The starting design was a nanobody that sat against a largely helical surface of the transcriptional repressor NrdR, using all three CDRs and part of its framework. Every structure described here, and every gain, loss or lack of change in binding, was computed rather than measured.

Target sequence: MRCPKCKKSETRVIDSRDTNFSRQIRRRRECESCAFRFTTFEHIEAAHFVVIKKDGSREPYQREKIESGIWKSCEKRPVTEAQIEALLNNLEDKWSAHGKEIPTKLIGKGIMDGLKKIDEVAYIRFASVYRQFKDVESFKKELAKLLE

Starting nanobody: DVQLVESGGGLVQPGGSLRLSCAASGRTGNILVTGWFRQAPGKEREFVVAITFRGRTYDAVSLEGRFTISRDNAKNTVYLQINSLRPEDTAVYYCASIVLIDDEDLDELVLVLYWGQGTLVTVSS

The predicted pose of the binder on its target:
Amino acid sequence: MRCPKCKKSETRVIDSRDTNFSRQIRRRRECESCAFRFTTFEHIEAAHFVVIKKDGSREPYQREKIESGIWKSCEKRPVTEAQIEALLNNLEDKWSAHGKEIPTKLIGKGIMDGLKKIDEVAYIRFASVYRQFKDVESFKKELAKLLE
Amino acid sequence: DVQLVESGGGLVQPGGSLRLSCAASGRTGNILVTGWFRQAPGKEREFVVAITFRGRTYDAVSLEGRFTISRDNAKNTVYLQINSLRPEDTAVYYCASIVLIDDEDLDELVLVLYWGQGTLVTVSS
């Protein structure tokens, strides 16, 4: 990497540290000529897949949208930010390995499988909000009370 | 698919006790909630009590705690214990389960409600 100050010489790494659950590396660099020091960050390239909906439409994967939906299901539940971060990190690794296009069904299934291990109420809430109901209307009011 | 079979109904005396069973078969690993409903002659079906797959419960307030739900995971069976039976408890009792199904035709995960056939409880005077 060229020095950003003098733009003439190569830089060398003088320190490296793992950060953000080992998902990025913070590097301290020094110019071999002018001794200018600066910091760079190395990240795993963000997931570049699209979500394919049932109707065939496509949209880019948005972690923030998925995370917001998960937190809505976790309202008033003893679920930590670390649990949800770990869940989404693991799922994104799996989805990135699956391919460039991911069916929305696989996203929903992955989230539900993870929530089932974390909190049963959040899991059932998520299934109730993000899945279509089939013949559950007569039980819906009582289900809401059960999940309060 | 999930199949539910109720048993344990019959004729009982006022003040007595009865235990109903709801045995589940088929794809029972995806049952999220099982509940009991009842339908007295000439009345609409009403909610009694429900239990989640991990044992969280909710019961109808009007039943005054006389109805207790429990589950045996090894037998895939949900029980309804009815105590201090009254003539007004006479009804057909149904179990129902909310099941998460991978619907191949819709290519979607859906929640489906399955019902048992019902078991008759009669409380004599």
């Amino acid at each position: 990497m060229r020095c950003p100050k003098c733009k003439k010489s190569e830089t060398r790494v003088i320190d490296s540290r793992d950060t953000n659950f080992s998902r990025q590396i913070r590097r301290r660099r020094e110019c071999e000529s002018c001794a200018f020091r600066f910091t760079t960050f190395e990240h795993i390239e963000a997931a570049h897949f699209v979500v394919i909906k049932k109707d065939g439409s496509r949209e880019p994967y948005q972690r923030e949208k998925i995370e917001s939906g998960i937190w809505k299901s976790c309202e008033k539940r003893p679920v930590t930010e670390a649990q949800i971060e770990a869940l989404l990190n693991n799922l994104e690794d799996k989805w990135s390995a699956h391919g460039k296009e991911i069916p929305t069904k696989l996203i929903g299934k992955g989230i539900m499988d993870g929530l089932k291990k974390i909190d049963e109420v959040a899991y059932i809430r998520f299934a109730s909000v993000y899945r279509q109901f089939k013949d559950v209307e007569s039980f819906k009011k009582e289900l809401a009370k059960l999940l309060e | 698919d999930v199949q539910l079979v109720e048993s344990g109904g019959g004729l009982v005396q006022p003040g007595g006790s009865l235990r109903l069973s709801c045995a589940a078969s088929g794809r029972t690993g995806n049952i999220l909630v099982t509940g009991w409903f009842r339908q007295a002659p000439g009345k609409e079906r009403e909610f009694v009590v429900a239990i989640t797959f991990r044992g969280r419960t909710y019961d109808a307030v009007s039943l005054e705690g006389r109805f207790t739900i429990s589950r045996d995971n090894a037998k895939n069976t949900v029980y309804l214990q009815i105590n201090s039976l009254r003539p007004e408890d006479t009804a057909v009792y149904y179990c129902a389960s909310i099941v998460l199904i991978d619907d191949e035709d819709l290519d979607e995960l859906v929640l489906v409600l399955y019902w048992g056939q019902g078991t008759l409880v009669t409380v004599s005077s």

Residues were numbered sequentially along each chain, without an antibody scheme. The binder's Val33, Phe37, Ala50, Ile98 and Leu113 gathered around target Phe139. In CDR2, Thr52, Phe53 and Arg54 met target Glu120. CDR3 laid leucines against target Met112 and Phe133 and paired acidic side chains with target Lys105 and Arg131. This design was the first reference. Each candidate was made by swapping binder residues in the current reference, and replaced it only if predicted to bind better.

The first candidate put glutamine in place of Leu106 and tryptophan in place of Glu108, both in CDR3, and predicted binding was far weaker. Leu106 had only grazed target Lys54, whereas Glu108 had formed a salt bridge with target Arg131. Trading that charge pair for a bulky ring was a plausible cause, but the candidate could not be placed reliably and the swaps were not separated.

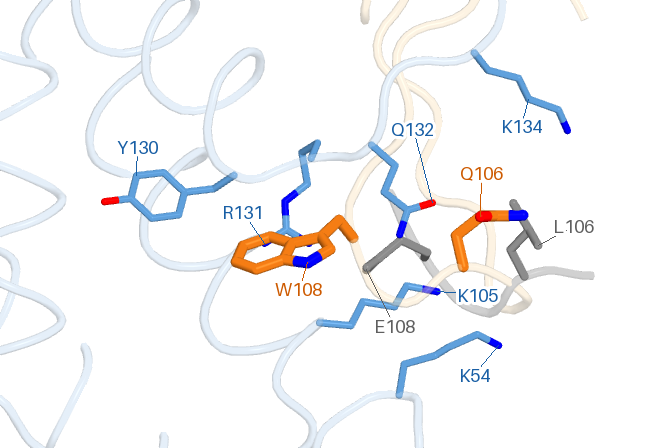
Tryptophan in place of Glu108 and glutamine in place of Leu106 near target Lys54 and Arg131, with old side chains gray, new ones orange and target residues blue. Throughout, dashed lines are the polar contacts of just the one model drawn; the discussion ignores those that don't recur across predictions.

Isoleucine in place of Val33 in CDR1, with aspartate in place of Thr52 in CDR2, was predicted to weaken binding greatly. Val33 had rested on target Phe139 and Leu146, and Thr52 had hydrogen-bonded to target Glu120 while touching Ile124 and Leu146. No dependable complex emerged. An aspartate may have been repelled by Glu120 and poorly suited to those nonpolar neighbours.

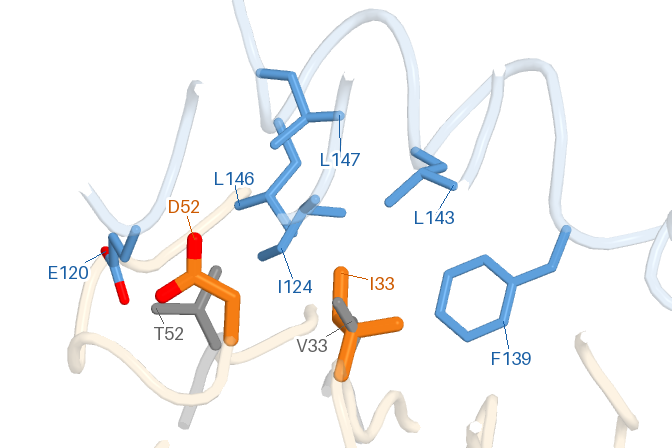
Isoleucine in place of Val33 and aspartate in place of Thr52, with target Glu120, Ile124 and Phe139.

With asparagine in place of Arg56 in CDR2 and aspartate in place of Glu108, predicted affinity decreased sharply. Although close to the like charge of target Arg77, Arg56 had lain against target Val121 and hydrogen-bonded to the backbone of Leu146 and Glu148. Both replacements were shorter and perhaps fell short of the old partners, though the binder's position was too uncertain to tell.

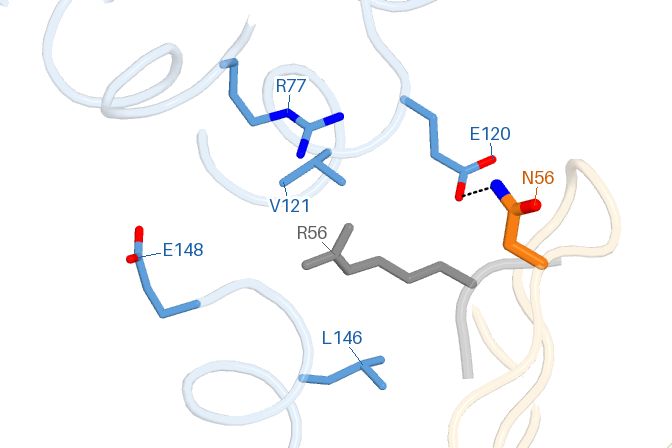
Asparagine in place of Arg56, with target Arg77, Val121, Leu146 and Glu148.

Aspartate in place of Tyr58 in CDR2 was predicted to strengthen binding. The tyrosine had leaned on target Lys145 and Leu146, and the aspartate kept only Leu146. Elsewhere, binder Ala50 lost contact with target Phe139, and binder Glu108 lost its salt bridge to target Arg131. These losses did not explain the gain, although a negative charge near Lys145 might have helped. This candidate became the reference.

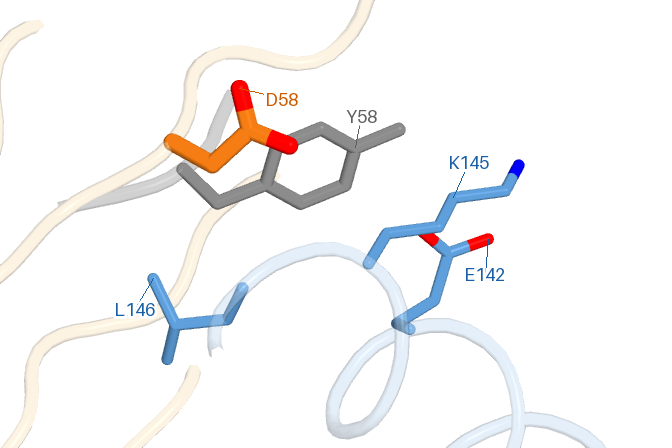
Aspartate in place of Tyr58, with target Glu142, Lys145 and Leu146.

A candidate with aspartate in place of Thr57 in CDR2 and isoleucine in place of Leu109 in CDR3 was predicted to bind far worse. Thr57 had scarcely reached target Leu146, but Leu109 had nestled among target Lys105, Lys109, Met112 and Tyr130. Isoleucine branches closer to the backbone and may have fitted there poorly. Without a trustworthy structure, the added charge remained a possible cause too.

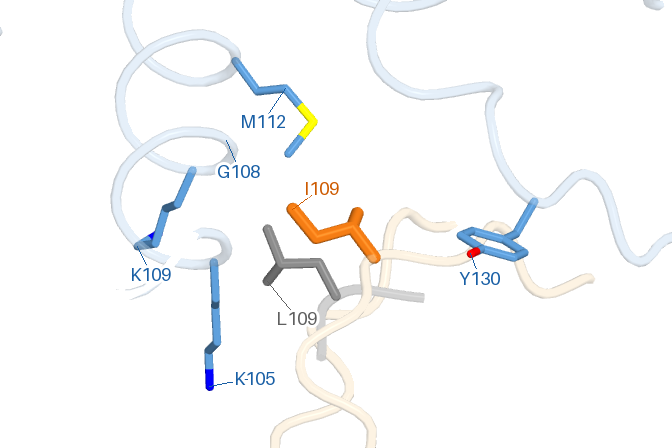
Isoleucine in place of Leu109, with target Lys105, Lys109, Met112 and Tyr130.

Glutamate in place of both Asp105 and Leu106 in CDR3 increased predicted affinity. Neither old residue had held a steady contact, and Glu105 also found none. Glu106, however, made a salt bridge and a backbone hydrogen bond with target Lys54, so it seemed the likelier contributor, though it was not tested alone. Binder Ala50 also regained target Phe139, and binder Leu113 picked up target Asp135. Both swaps joined Asp58 in the reference.

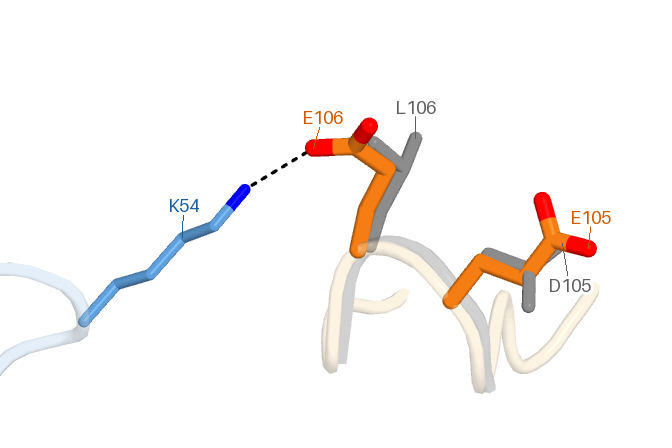
Glutamate in place of both Asp105 and Leu106, with target Lys54.

Tryptophan in place of Glu108, now with tyrosine in place of Val112 in CDR3, made predicted binding much weaker. In the reference, Glu108 bridged both target Lys54 and Arg131, and Val112 lay against target Phe133. The candidate had no well-defined placement. Both candidates carrying this tryptophan had fared badly, suggesting that the basic patch needed an acidic partner, though each included a second swap.

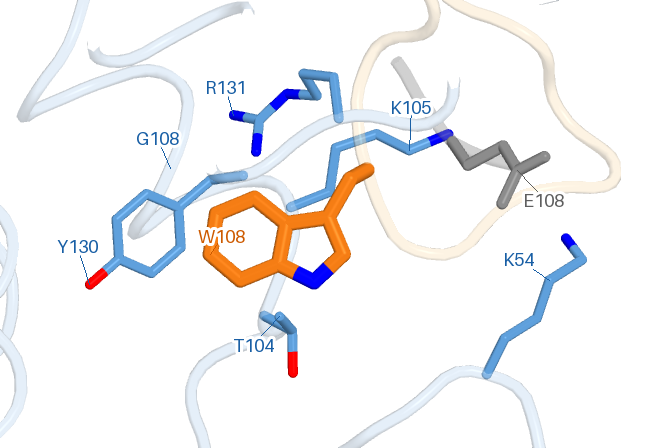
Tryptophan in place of Glu108, with target Lys54, Tyr130 and Arg131.

Aspartate in place of Arg54 in CDR2 and glutamine in place of Leu111 in CDR3 were together predicted to weaken binding severely. Arg54 had hydrogen-bonded to the backbone of target Lys116 and lain along Glu120, while Leu111 had contacted target Ser128 and Gln132. The new contacts could not be determined. Charge reversal beside Glu120 and the loss of a nonpolar side chain were both plausible costs.

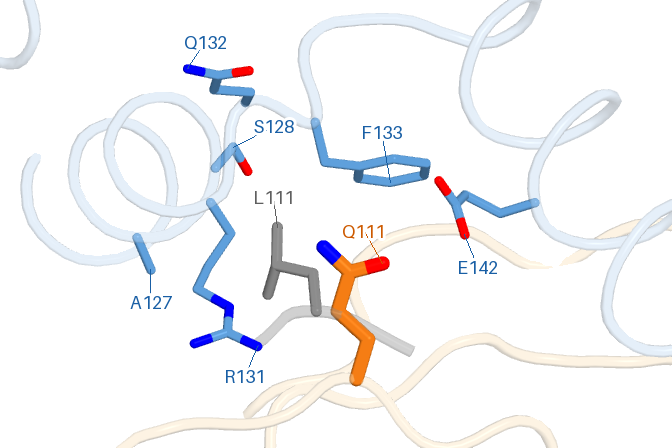
Glutamine in place of Leu111, with target Ser128, Arg131 and Gln132.

With asparagine in place of Asp58 and phenylalanine in place of Leu111, the nanobody was predicted to bind much worse. Asn58 still touched target Leu146. Phe111 settled against target Ala127, Ser128 and Phe133, and its backbone hydrogen bond moved from target Arg131 to Lys134. That shift suggested the ring had displaced this stretch of CDR3, although removing the charge at position 58 could also have mattered.

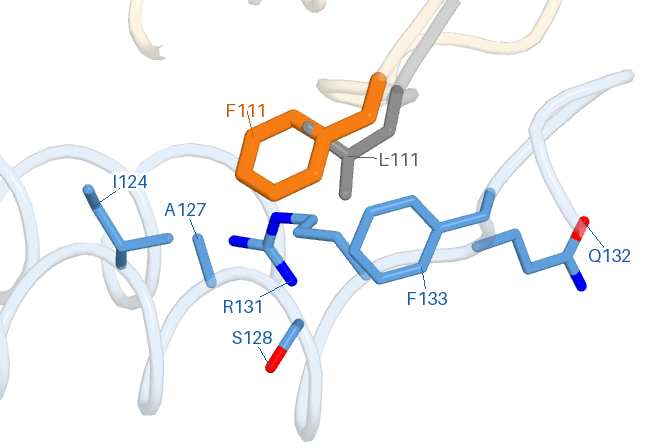
Phenylalanine in place of Leu111, with target Ala127, Ser128, Arg131 and Phe133.

Phenylalanine in place of Ala96, at the base of CDR3, caused a large decrease in predicted affinity. The alanine had only brushed target Phe139, and the new ring pressed against it. Binder Phe47 and Ala50 gained target Leu146, and binder Ile98 gained target Leu143. However, Val33 lost target Phe139 and Leu143, and Phe47 lost target Glu142. The extra bulk apparently disturbed a cluster that was already well filled.

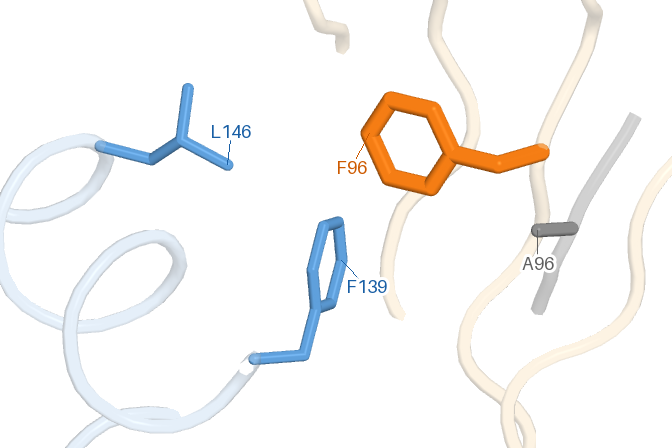
Phenylalanine in place of Ala96, with target Phe139 and Leu146.

Glutamine in place of Thr57 left predicted binding about the same. Both residues merely skimmed target Leu146, consistent with a peripheral position that had room for another neutral polar side chain. Binder Glu106 lost its salt bridge to target Lys54, and binder Leu111 lost target Ser128, without evident cost. The swap was not kept.

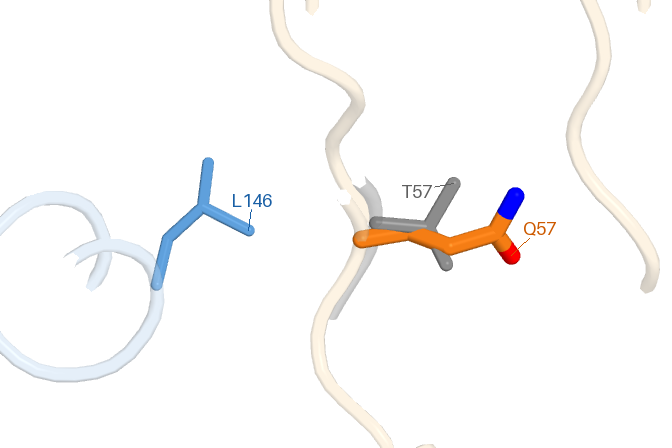
Glutamine in place of Thr57, with target Leu146.

With phenylalanine in place of Leu100 in CDR3, predicted affinity was essentially unchanged. Leucine had contacted target Met112, and the ring reached Ala127 and Tyr130 as well, while binder Val112 gained target Lys134. The site seemed to accommodate a larger hydrophobic residue without rewarding it, and the reference kept its leucine.

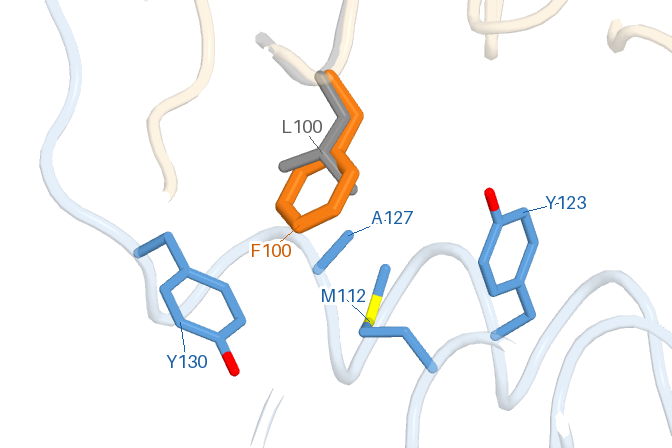
Phenylalanine in place of Leu100, with target Met112, Ala127 and Tyr130.

Lysine in place of both Phe53 in CDR2 and Val110 in CDR3 gave far weaker predicted binding. Phe53 had been cradled by target Lys116, Glu120, Tyr123 and Ile124, and Val110 had rested on target Arg131. No convincing arrangement was found. The swaps probably sacrificed nonpolar packing while bringing positive charges close to basic target residues.

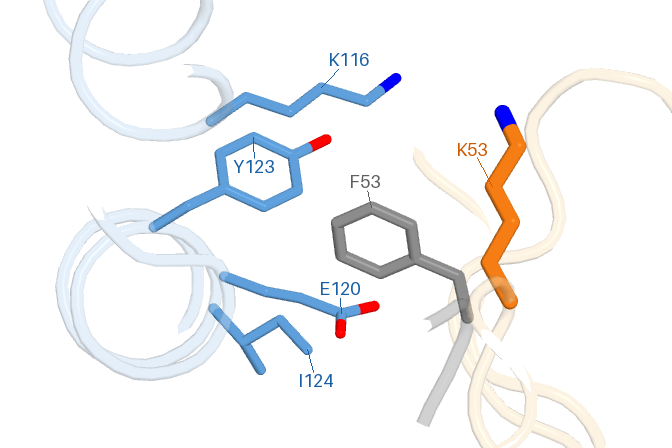
Lysine in place of Phe53, with target Lys116, Glu120, Tyr123 and Ile124.

Leucine in place of Arg54, on its own, was predicted to weaken binding greatly. Leucine still lay against target Glu120, but the hydrogen bonds to that residue and to the backbone of target Lys116 were gone. Together with the earlier aspartate result, this suggested that the position depended on arginine's hydrogen bonding and positive charge, which packing alone could not replace.

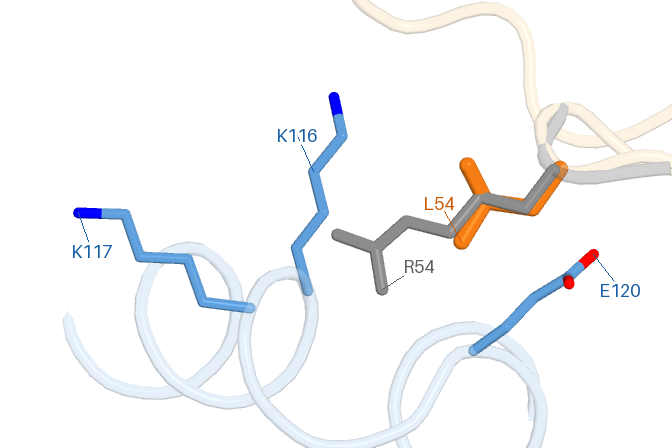
Leucine in place of Arg54, with target Lys116, Lys117 and Glu120.

The candidate with alanine in place of Leu111 and isoleucine in place of Leu113, both in CDR3, was predicted to bind far worse. Ala111 touched target Phe133 but lacked leucine's contacts with Ser128 and Gln132 and its backbone bond to Arg131. Ile113 kept target Val136 and Phe139 and exchanged Asp135 for Phe133. Binder Ile98 and Trp115 gained contacts, but Val33 and Ala50 left target Phe139, and binder Leu109 left target Tyr130. The interface appeared to have resettled less favourably.

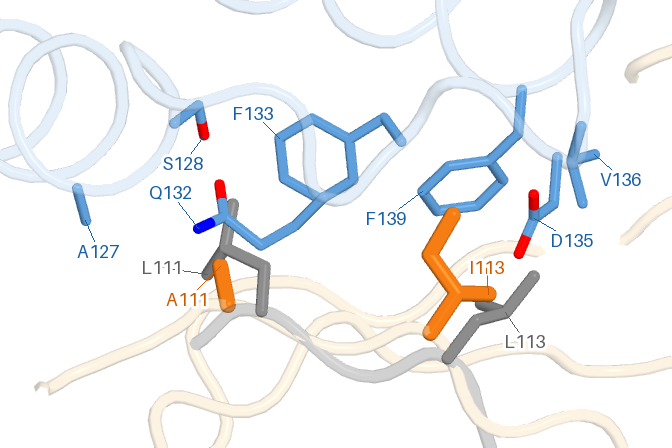
Alanine in place of Leu111 and isoleucine in place of Leu113, with target Ser128, Phe133, Val136 and Phe139.

With tyrosine in place of Glu108 and lysine in place of Val112, predicted affinity decreased steeply. Tyr108 leaned on target Lys54 but could not reproduce the salt bridges to Lys54 and Arg131. Lys112 found no lasting partner where valine had met target Phe133, although binder Leu111 picked up that residue. Either the lost charge pairing or the lost nonpolar contact could have been responsible.

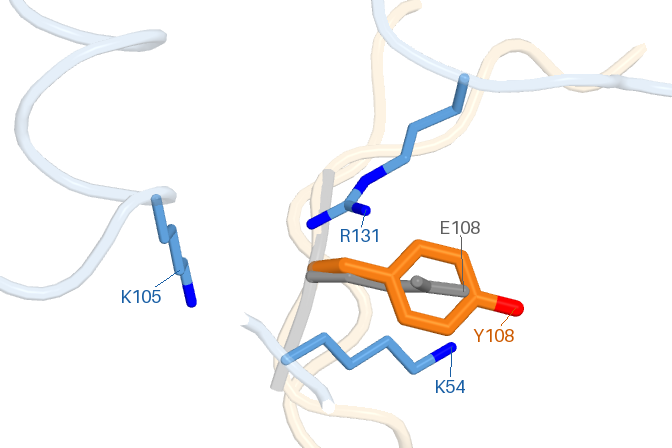
Tyrosine in place of Glu108, with target Lys54, Lys105 and Arg131.

Serine in place of Thr57 and phenylalanine in place of Leu109 made predicted binding stronger. Serine, like threonine, hardly touched target Leu146. Phe109 kept leucine's partners, target Lys105, Lys109, Met112 and Tyr130, and its broader ring may have filled the space among them better. The unchanged contacts did not establish which swap helped, and both entered the reference.

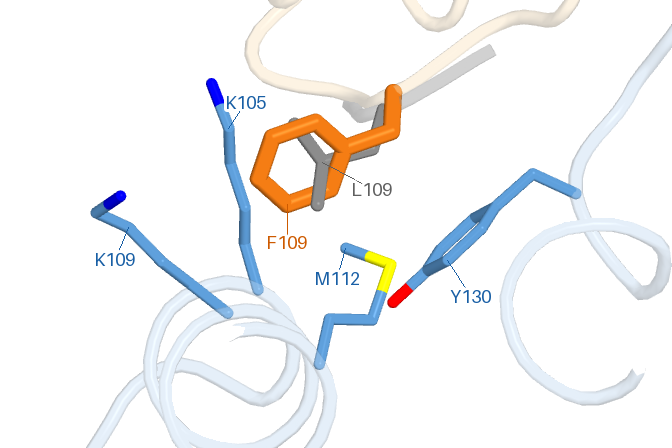
Phenylalanine in place of Leu109, with target Lys105, Lys109, Met112 and Tyr130.

That candidate was the best overall. It carried Ser57, Asp58, Glu105, Glu106 and Phe109, had a confidently modelled interface, and was predicted to bind far better than the starting design.

Final nanobody: DVQLVESGGGLVQPGGSLRLSCAASGRTGNILVTGWFRQAPGKEREFVVAITFRGRSDDAVSLEGRFTISRDNAKNTVYLQINSLRPEDTAVYYCASIVLIDDEEEDEFVLVLYWGQGTLVTVSS

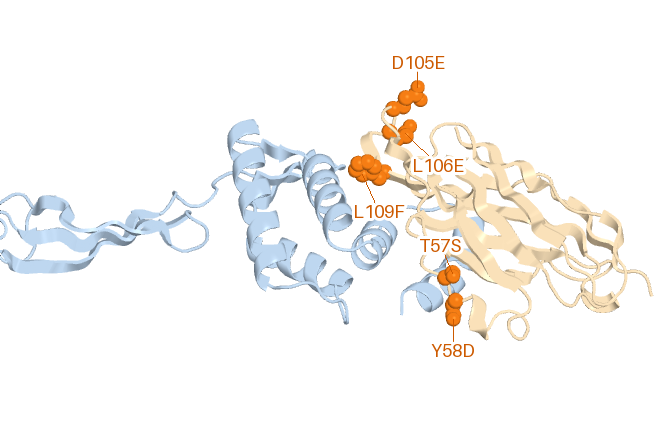
The final complex, with NrdR pale blue, the nanobody pale orange and the side chains that differed from the start as orange spheres.

The predictions favoured a binder that held three parts of NrdR. Target Phe139 was enclosed by the binder's nonpolar Val33, Phe37, Ala50, Ile98 and Leu113, with a small residue at position 96. Around target Glu120, the favoured binder residues were hydrogen-bonding Thr52, aromatic Phe53 and basic Arg54, with Arg56 reaching the target's C-terminal backbone. Toward target Lys54, Lys105 and Arg131, the predictions favoured an acidic CDR3, with salt bridges from Asp102, Asp107 and Glu108 beside hydrophobic Phe109, Leu111 and Val112. Acidic residues at binder positions 58, 105 and 106 accompanied gains, although none was among the final design's main contacts.

Binder position 57 tolerated neutral polar residues, and position 100 accepted an aromatic ring. The clearest things to avoid, each shown by a single swap, were a bulky ring at position 96 and leucine in place of Arg54. Paired swaps also argued, less directly, against replacing Glu108 or Leu111 and against putting charges at binder positions 52, 53, 110 or 112.